User: The target is the bacterial outer membrane lipoprotein Blc.

Target sequence: MLAVGALLALACGGAPSSPPQSTVPRVDLGRYAGTWYEIASFPMYFQRGCVATTATYTPRGDGKIGVRNRCLDESFDGEERSVDGIAWPLDETNAKLAVQFFWPFTGDYWVIALDPDYRWAVVGHPERDYLWILSRTPQIDAALYDELVGRARAQGYDVSRLRRTPQPER

Starting minibinder sequence: MKRKLTREEFEEKVRENLKELFERRKKEGKSVSLDIPMHANYHAMTAGMFGLDPDEANEVFFEVYEEVR

Here is the predicted structure of the unmutated complex.
């Protein structure tokens, strides 16, 4: 009697809740280094005032990567704001990284799509709570943007949450 | 002349963000408790960008998390 009821409840409640998402098979961190413009993201509240947002990744020589996230406050003439962190790969593919801005906590950084020539990237998170569309240029074509949004949607992201990040013209 | 983020402003916004996160996860049938360090990390990133001390931001984050969960 008790065992049957417990088993049924566990079976109903124990199913996987999220479909798996895939990362790219490999990232060359040397080619990934440098500055990326944020084209769109799932915004955190405070970043609503950020424009011209960029992330800069700098190899450190110890296998880790320096991270600098930067934006301009409220307008392209606004004061620069920035924060520094570190990142490191979690496996040999370099497609899943930990990013840390405040010890001891880390965030997951999953490269789920990457241009073969490293001109754009889509970065997500295992629970799909964060999403970034990144580019080497401050603007990308509408057709490319729509394609990248479609890739995120195919990976299970709620793309209605994406907001375009204001960026300067080319 | 750019004003810094006050502790009270940060607290209110963390509360808004976490309530929205919990509501979304509930609708998706997902647990929220697995990723709390990750959310703290990114909230501290944002607080640092806006001039709030990251140690203070972390304290606020966990106080609000316990309040809202």

Advisor: Every structure here, and every gain, loss or tie in binding, is computed rather than measured.

User: Evaluate M to F at position 45 with F to Q at position 50: better binder, worse binder, or equivalent?

Advisor: A worse binder, by prediction. Binder M45 rests against target F101, and binder F50 against target F46, C50 and R81. The variant cannot be placed reliably. Losing a hydrophobic ring at 50 or adding bulk at 45 could be responsible.

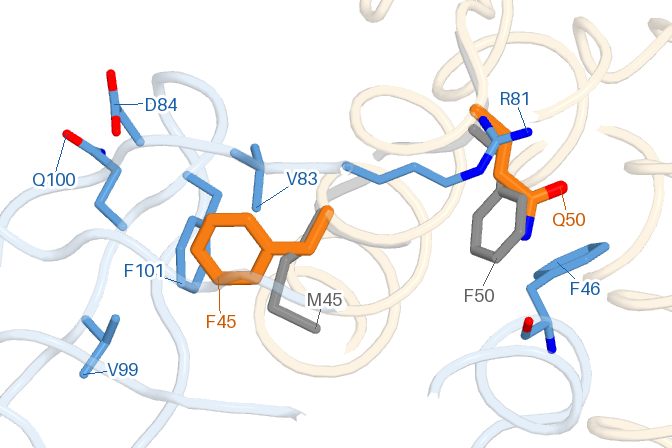
M to F at position 45 and F to Q at position 50, overlaid on the earlier pose, with old side chains gray, new ones orange and target residues, including F46, R81 and F101, blue. Here and below, any dashes link polar atoms that lie close in one sampled model; the description keeps to bonds found in a majority of the models.

User: Is P to K at position 37 expected to increase affinity?

Advisor: No; a decrease is expected. Binder P37, early in helix 2, lies against target F105, and lysine leaves the binding mode uncertain. Proline's compact ring may suit both the helix start and its aromatic neighbor.

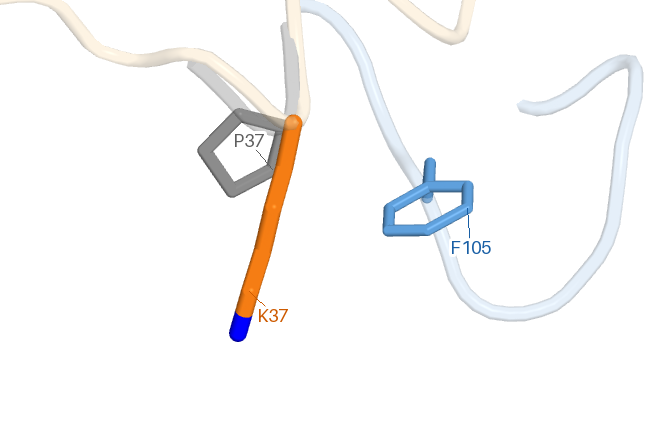
P to K at position 37, beside target F105.

User: Does L to F at position 21 with P to I at position 37 outperform the running best?

Advisor: No, it is predicted to underperform. Binder L21 only grazes target D129, while binder P37 meets target F105. No dependable pose emerges. Isoleucine is hydrophobic but lacks proline's backbone constraint, though either substitution may be at fault.

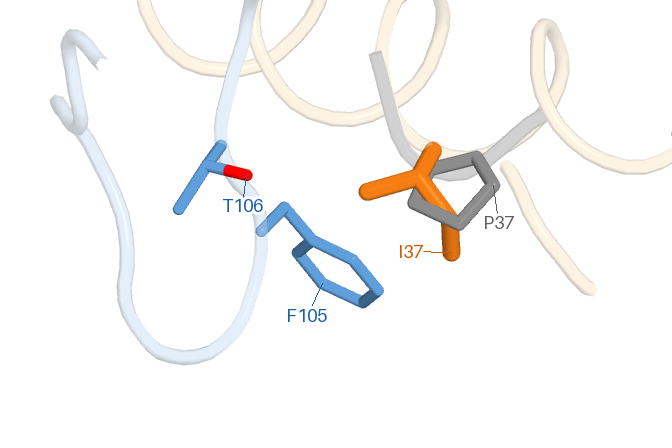
P to I at position 37, near target F105 and T106.

User: If I introduce N to R at position 17, what happens to binding?

Advisor: Predicted binding decreases. Binder N17, in helix 1, brushes target Y45. The long, charged arginine may not fit there, but the modelled complex is too uncertain to tell.

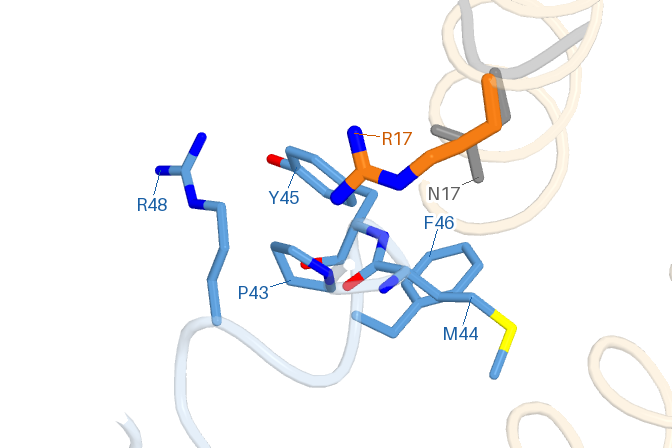
N to R at position 17, overlaid on the earlier pose near target M44, Y45 and F46.

User: How's binding affected by A to I at position 44 with T to L at position 46?

Advisor: Positively, in the predictions, and this becomes the running best. Binder I44 keeps alanine's contact with target F102 and adds F105. Binder L46 keeps threonine's contact with target F46 and adds M44. Together, the larger hydrophobic side chains probably cover these nonpolar loop residues more fully.

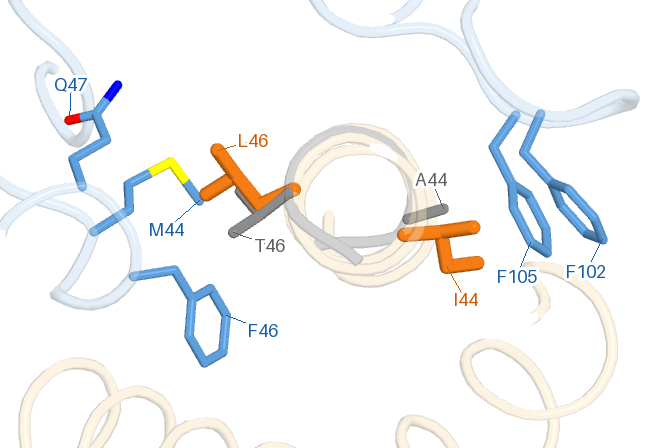
A to I at position 44 and T to L at position 46, with target M44, F46, F102 and F105.

User: Evaluate N to L at position 17: better, worse, or equivalent?

Advisor: Far worse, as computed. Binder N17 lightly touches target M44 and Y45, whereas leucine finds no lasting partner, and contacts shift around target R81. These modest changes do not explain so large a drop.

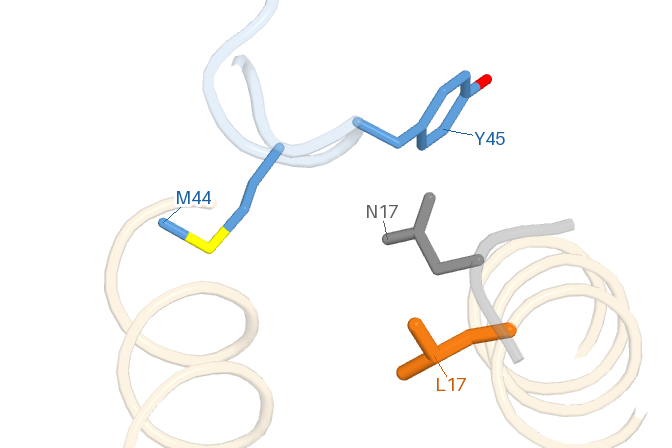
N to L at position 17, near target M44 and Y45.

User: Is E to F at position 9 with E to P at position 20 expected to increase affinity?

Advisor: No; a decrease is expected. Binder position 9 trades a faint touch on target F46 for packing against Y45. Binder position 20 has no stable contact either way, but proline within helix 1 may distort it, outweighing the new packing.

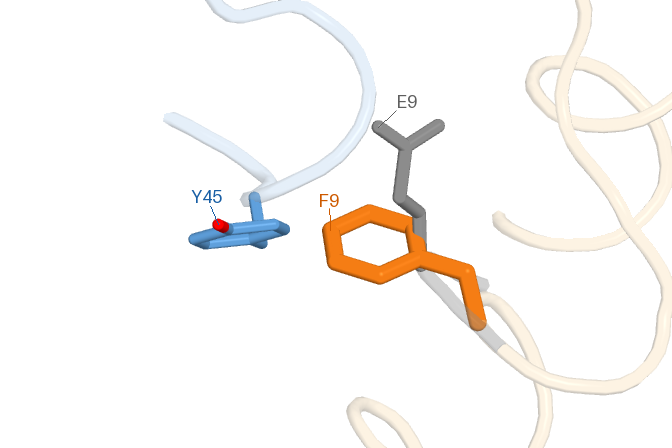
E to F at position 9, beside target Y45.

User: Does K to I at position 13 with L to K at position 34 outperform the running best?

Advisor: Yes, it is predicted to, and both substitutions carry forward. Binder I13 loses contact with target Y45 but keeps F46, and removes a positive charge near target R48. Binder loop position 34, previously unengaged, forms a salt bridge with target E127. Better charge matching at either site could explain the gain.

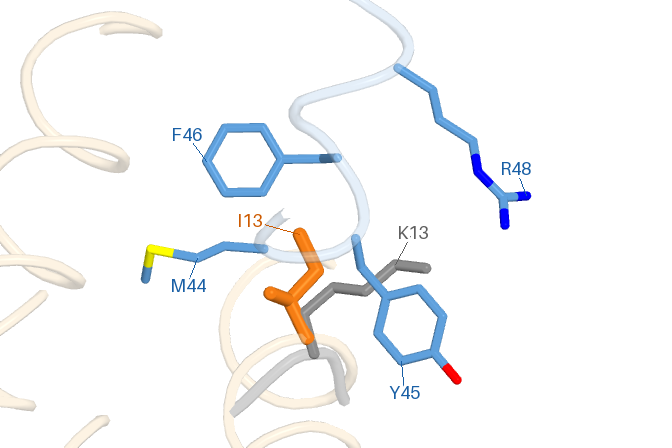
K to I at position 13, with target Y45, F46 and R48.

User: Suppose I introduce E to V at position 16 and Y to K at position 42. What happens to binding?

Advisor: Predicted binding increases, making this the running best. Binder position 16 touches target Y45 either way. Binder K42 retains tyrosine's packing against target M44, Y130 and W132, but loses F101 and a hydrogen bond to the D108 backbone. Elsewhere, binder R3, N17 and L21 gain contacts, so the slimmer lysine may let the binder settle differently.

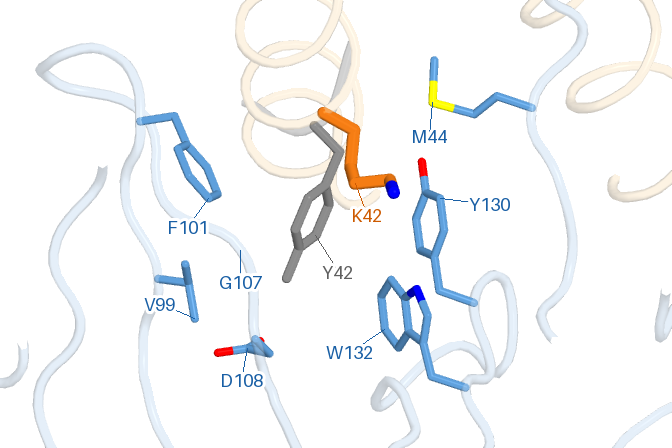
Y to K at position 42, with target M44, D108, Y130 and W132.

User: How's binding affected by M to Q at position 49 with F to Y at position 50?

Advisor: Very negatively, by prediction, with no trustworthy pose. Binder M49 lies across target strand residues N69, R70 and R81 to V83, while binder F50 nestles among target F46, C50, C71 and their neighbors. Both substitutions add polar groups, which may be costly to bury.

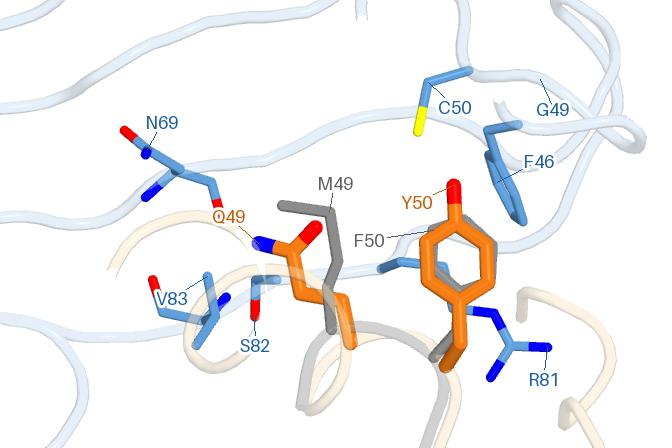
M to Q at position 49 and F to Y at position 50, overlaid on the earlier pose near target F46, C50, N69 and V83.

User: Evaluate K to L at position 2 with M to W at position 49: better, worse, or equivalent?

Advisor: Far worse in the predictions. Binder K2 leans on target E79 and R81, and binder M49 fits against the target's strands. Tryptophan may be too bulky there, but the variant's placement is unresolved and either substitution could contribute.

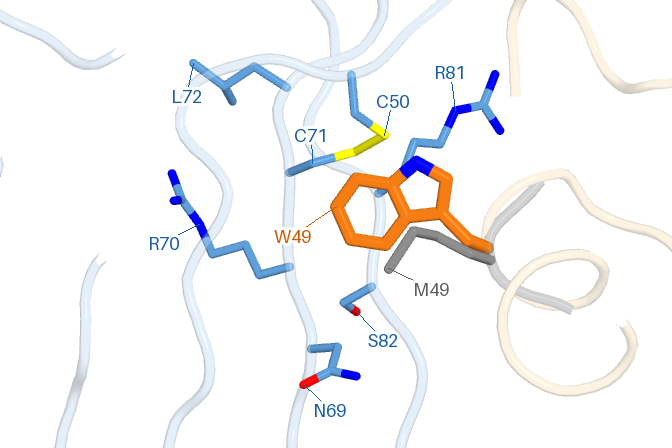
M to W at position 49, overlaid on the earlier pose near target N69, C71 and R81.

User: Is N to Y at position 41 with F to S at position 50 expected to increase affinity?

Advisor: No; a large decrease is expected, and no reliable complex emerges. Binder N41 hydrogen-bonds to the target backbone at V99 and F101, which tyrosine probably cannot reproduce. Serine would also leave much of binder F50's space empty.

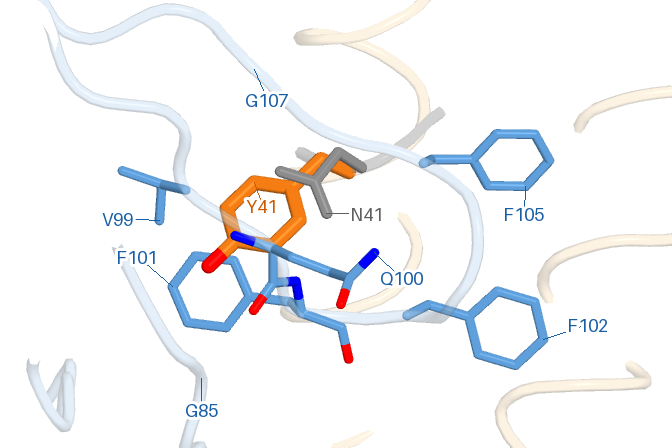
N to Y at position 41, overlaid on the earlier pose near target V99, F101 and F105.

User: Does I to F at position 13 with P to D at position 37 outperform the running best?

Advisor: No, it is predicted to underperform. Binder F13 keeps target Y45 and F46 while exchanging Q47 for M44. Binder D37 still meets target F105, but binder M38 loses its backbone hydrogen bond with target T106. Replacing proline may unsettle the start of helix 2, although this pair does not isolate that.

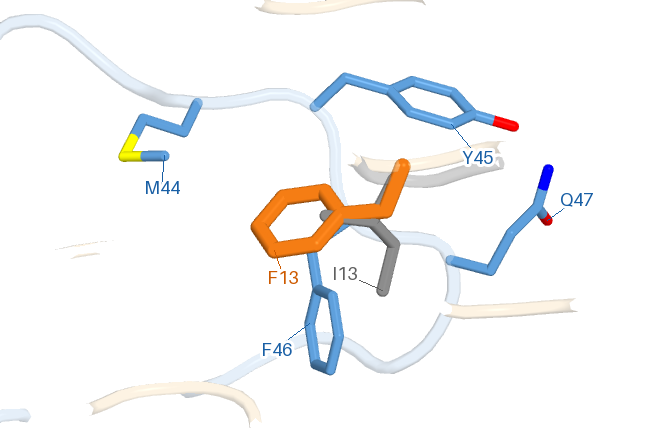
I to F at position 13, with target M44, Y45, F46 and Q47.

User: What happens to binding if I introduce V to E at position 16?

Advisor: Predicted binding stays about the same, so the running best keeps V16. Both side chains rest on target Y45. This reversal suggests that the earlier paired gain comes mainly from Y to K at position 42.

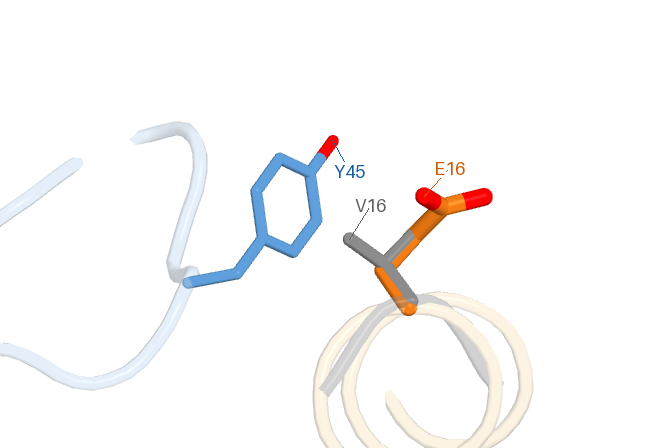
V to E at position 16, beside target Y45.

User: How's binding affected by G to L at position 48?

Advisor: Positively, as modelled, and L48 joins the running best. Binder G48 only skims target S82, whereas leucine reaches target V83 and F101. It likely fills a vacant hydrophobic space, and may also steady helix 2.

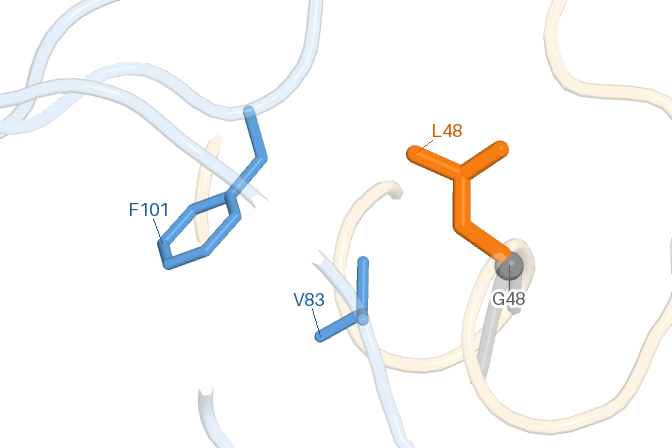
G to L at position 48, with target V83 and F101.

User: Evaluate K to Q at position 30: better, worse, or equivalent?

Advisor: About equivalent by prediction, so binder K30 stays. Its hydrogen bond to the backbone of target E127 gives way to a glancing contact, while binder H39 gains one to target D129. The loop's bond appears dispensable or compensated.

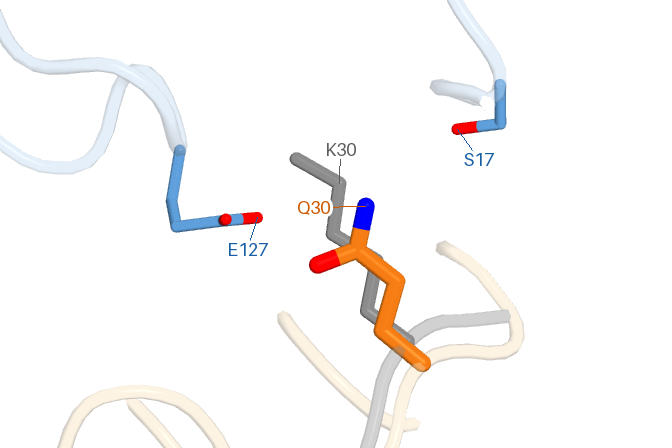
K to Q at position 30, near target S17 and E127.

User: Is R to K at position 24 with L to V at position 46 expected to increase affinity?

Advisor: No; a large decrease is expected, with the pose left uncertain. Binder R24 sits against target R161, and lysine would preserve that like-charge pairing. Binder L46 contacts target F46. Valine is shorter and less suited to helices, making it a plausible but unproven cause.

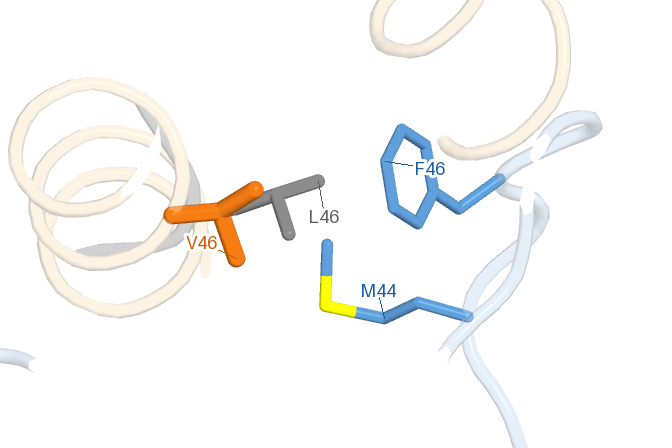
L to V at position 46, overlaid on the earlier pose near target M44 and F46.

User: Does A to V at position 40 with M to W at position 49 outperform the running best?

Advisor: No, it is predicted to fall far short and has no dependable placement. Binder A40 lies against target F105, and binder M49 against target N69 and R81 to V83. Either larger residue could crowd its site, though both variants containing W49 fare much worse.

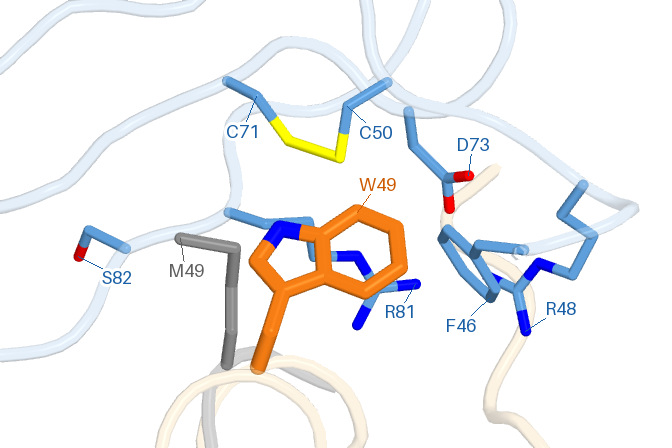
M to W at position 49, overlaid on the earlier pose near target C50, C71 and R81.

User: Which design is best overall, and what does this target want from a binder?

Advisor: The best combines K to I at position 13, E to V at position 16, L to K at position 34, Y to K at position 42, A to I at position 44, T to L at position 46 and G to L at position 48. It is predicted to bind far better than the start, with a confidently modelled interface.

Its sequence: MKRKLTREEFEEIVRVNLKELFERRKKEGKSVSKDIPMHANKHIMLALMFGLDPDEANEVFFEVYEEVR

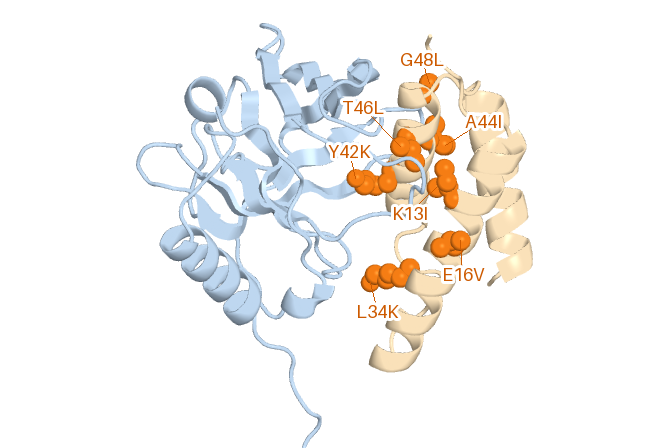
The final complex, with the target pale blue, the binder pale orange and side chains that differ from the start as orange spheres.

The predictions favor an interface carried by hydrophobic side chains on helix 2. Binder I44 covers target F102 and F105, binder L46 meets target F46, and binder L48 reaches target V83 and F101. The binder's flexible M49 and aromatic F50 fit around target R81. On the same helix, the predictions favor proline at 37, asparagine at 41 to hydrogen-bond with the target backbone, and apparently lysine over tyrosine at 42.

Around that core, they favor binder N17 beside target Y45, and the pairing of uncharged binder I13 near target R48 with positive binder K34 by target E127. Binder positions 16 and 30 tolerate the alternatives tried.

The clearest things to avoid are arginine or leucine at 17 and replacing proline at 37. With less certainty, because the substitutions come in pairs, the predictions also disfavor proline within helix 1, tyrosine at 41, valine at 46, tryptophan at 49 and more polar side chains at 49 or 50.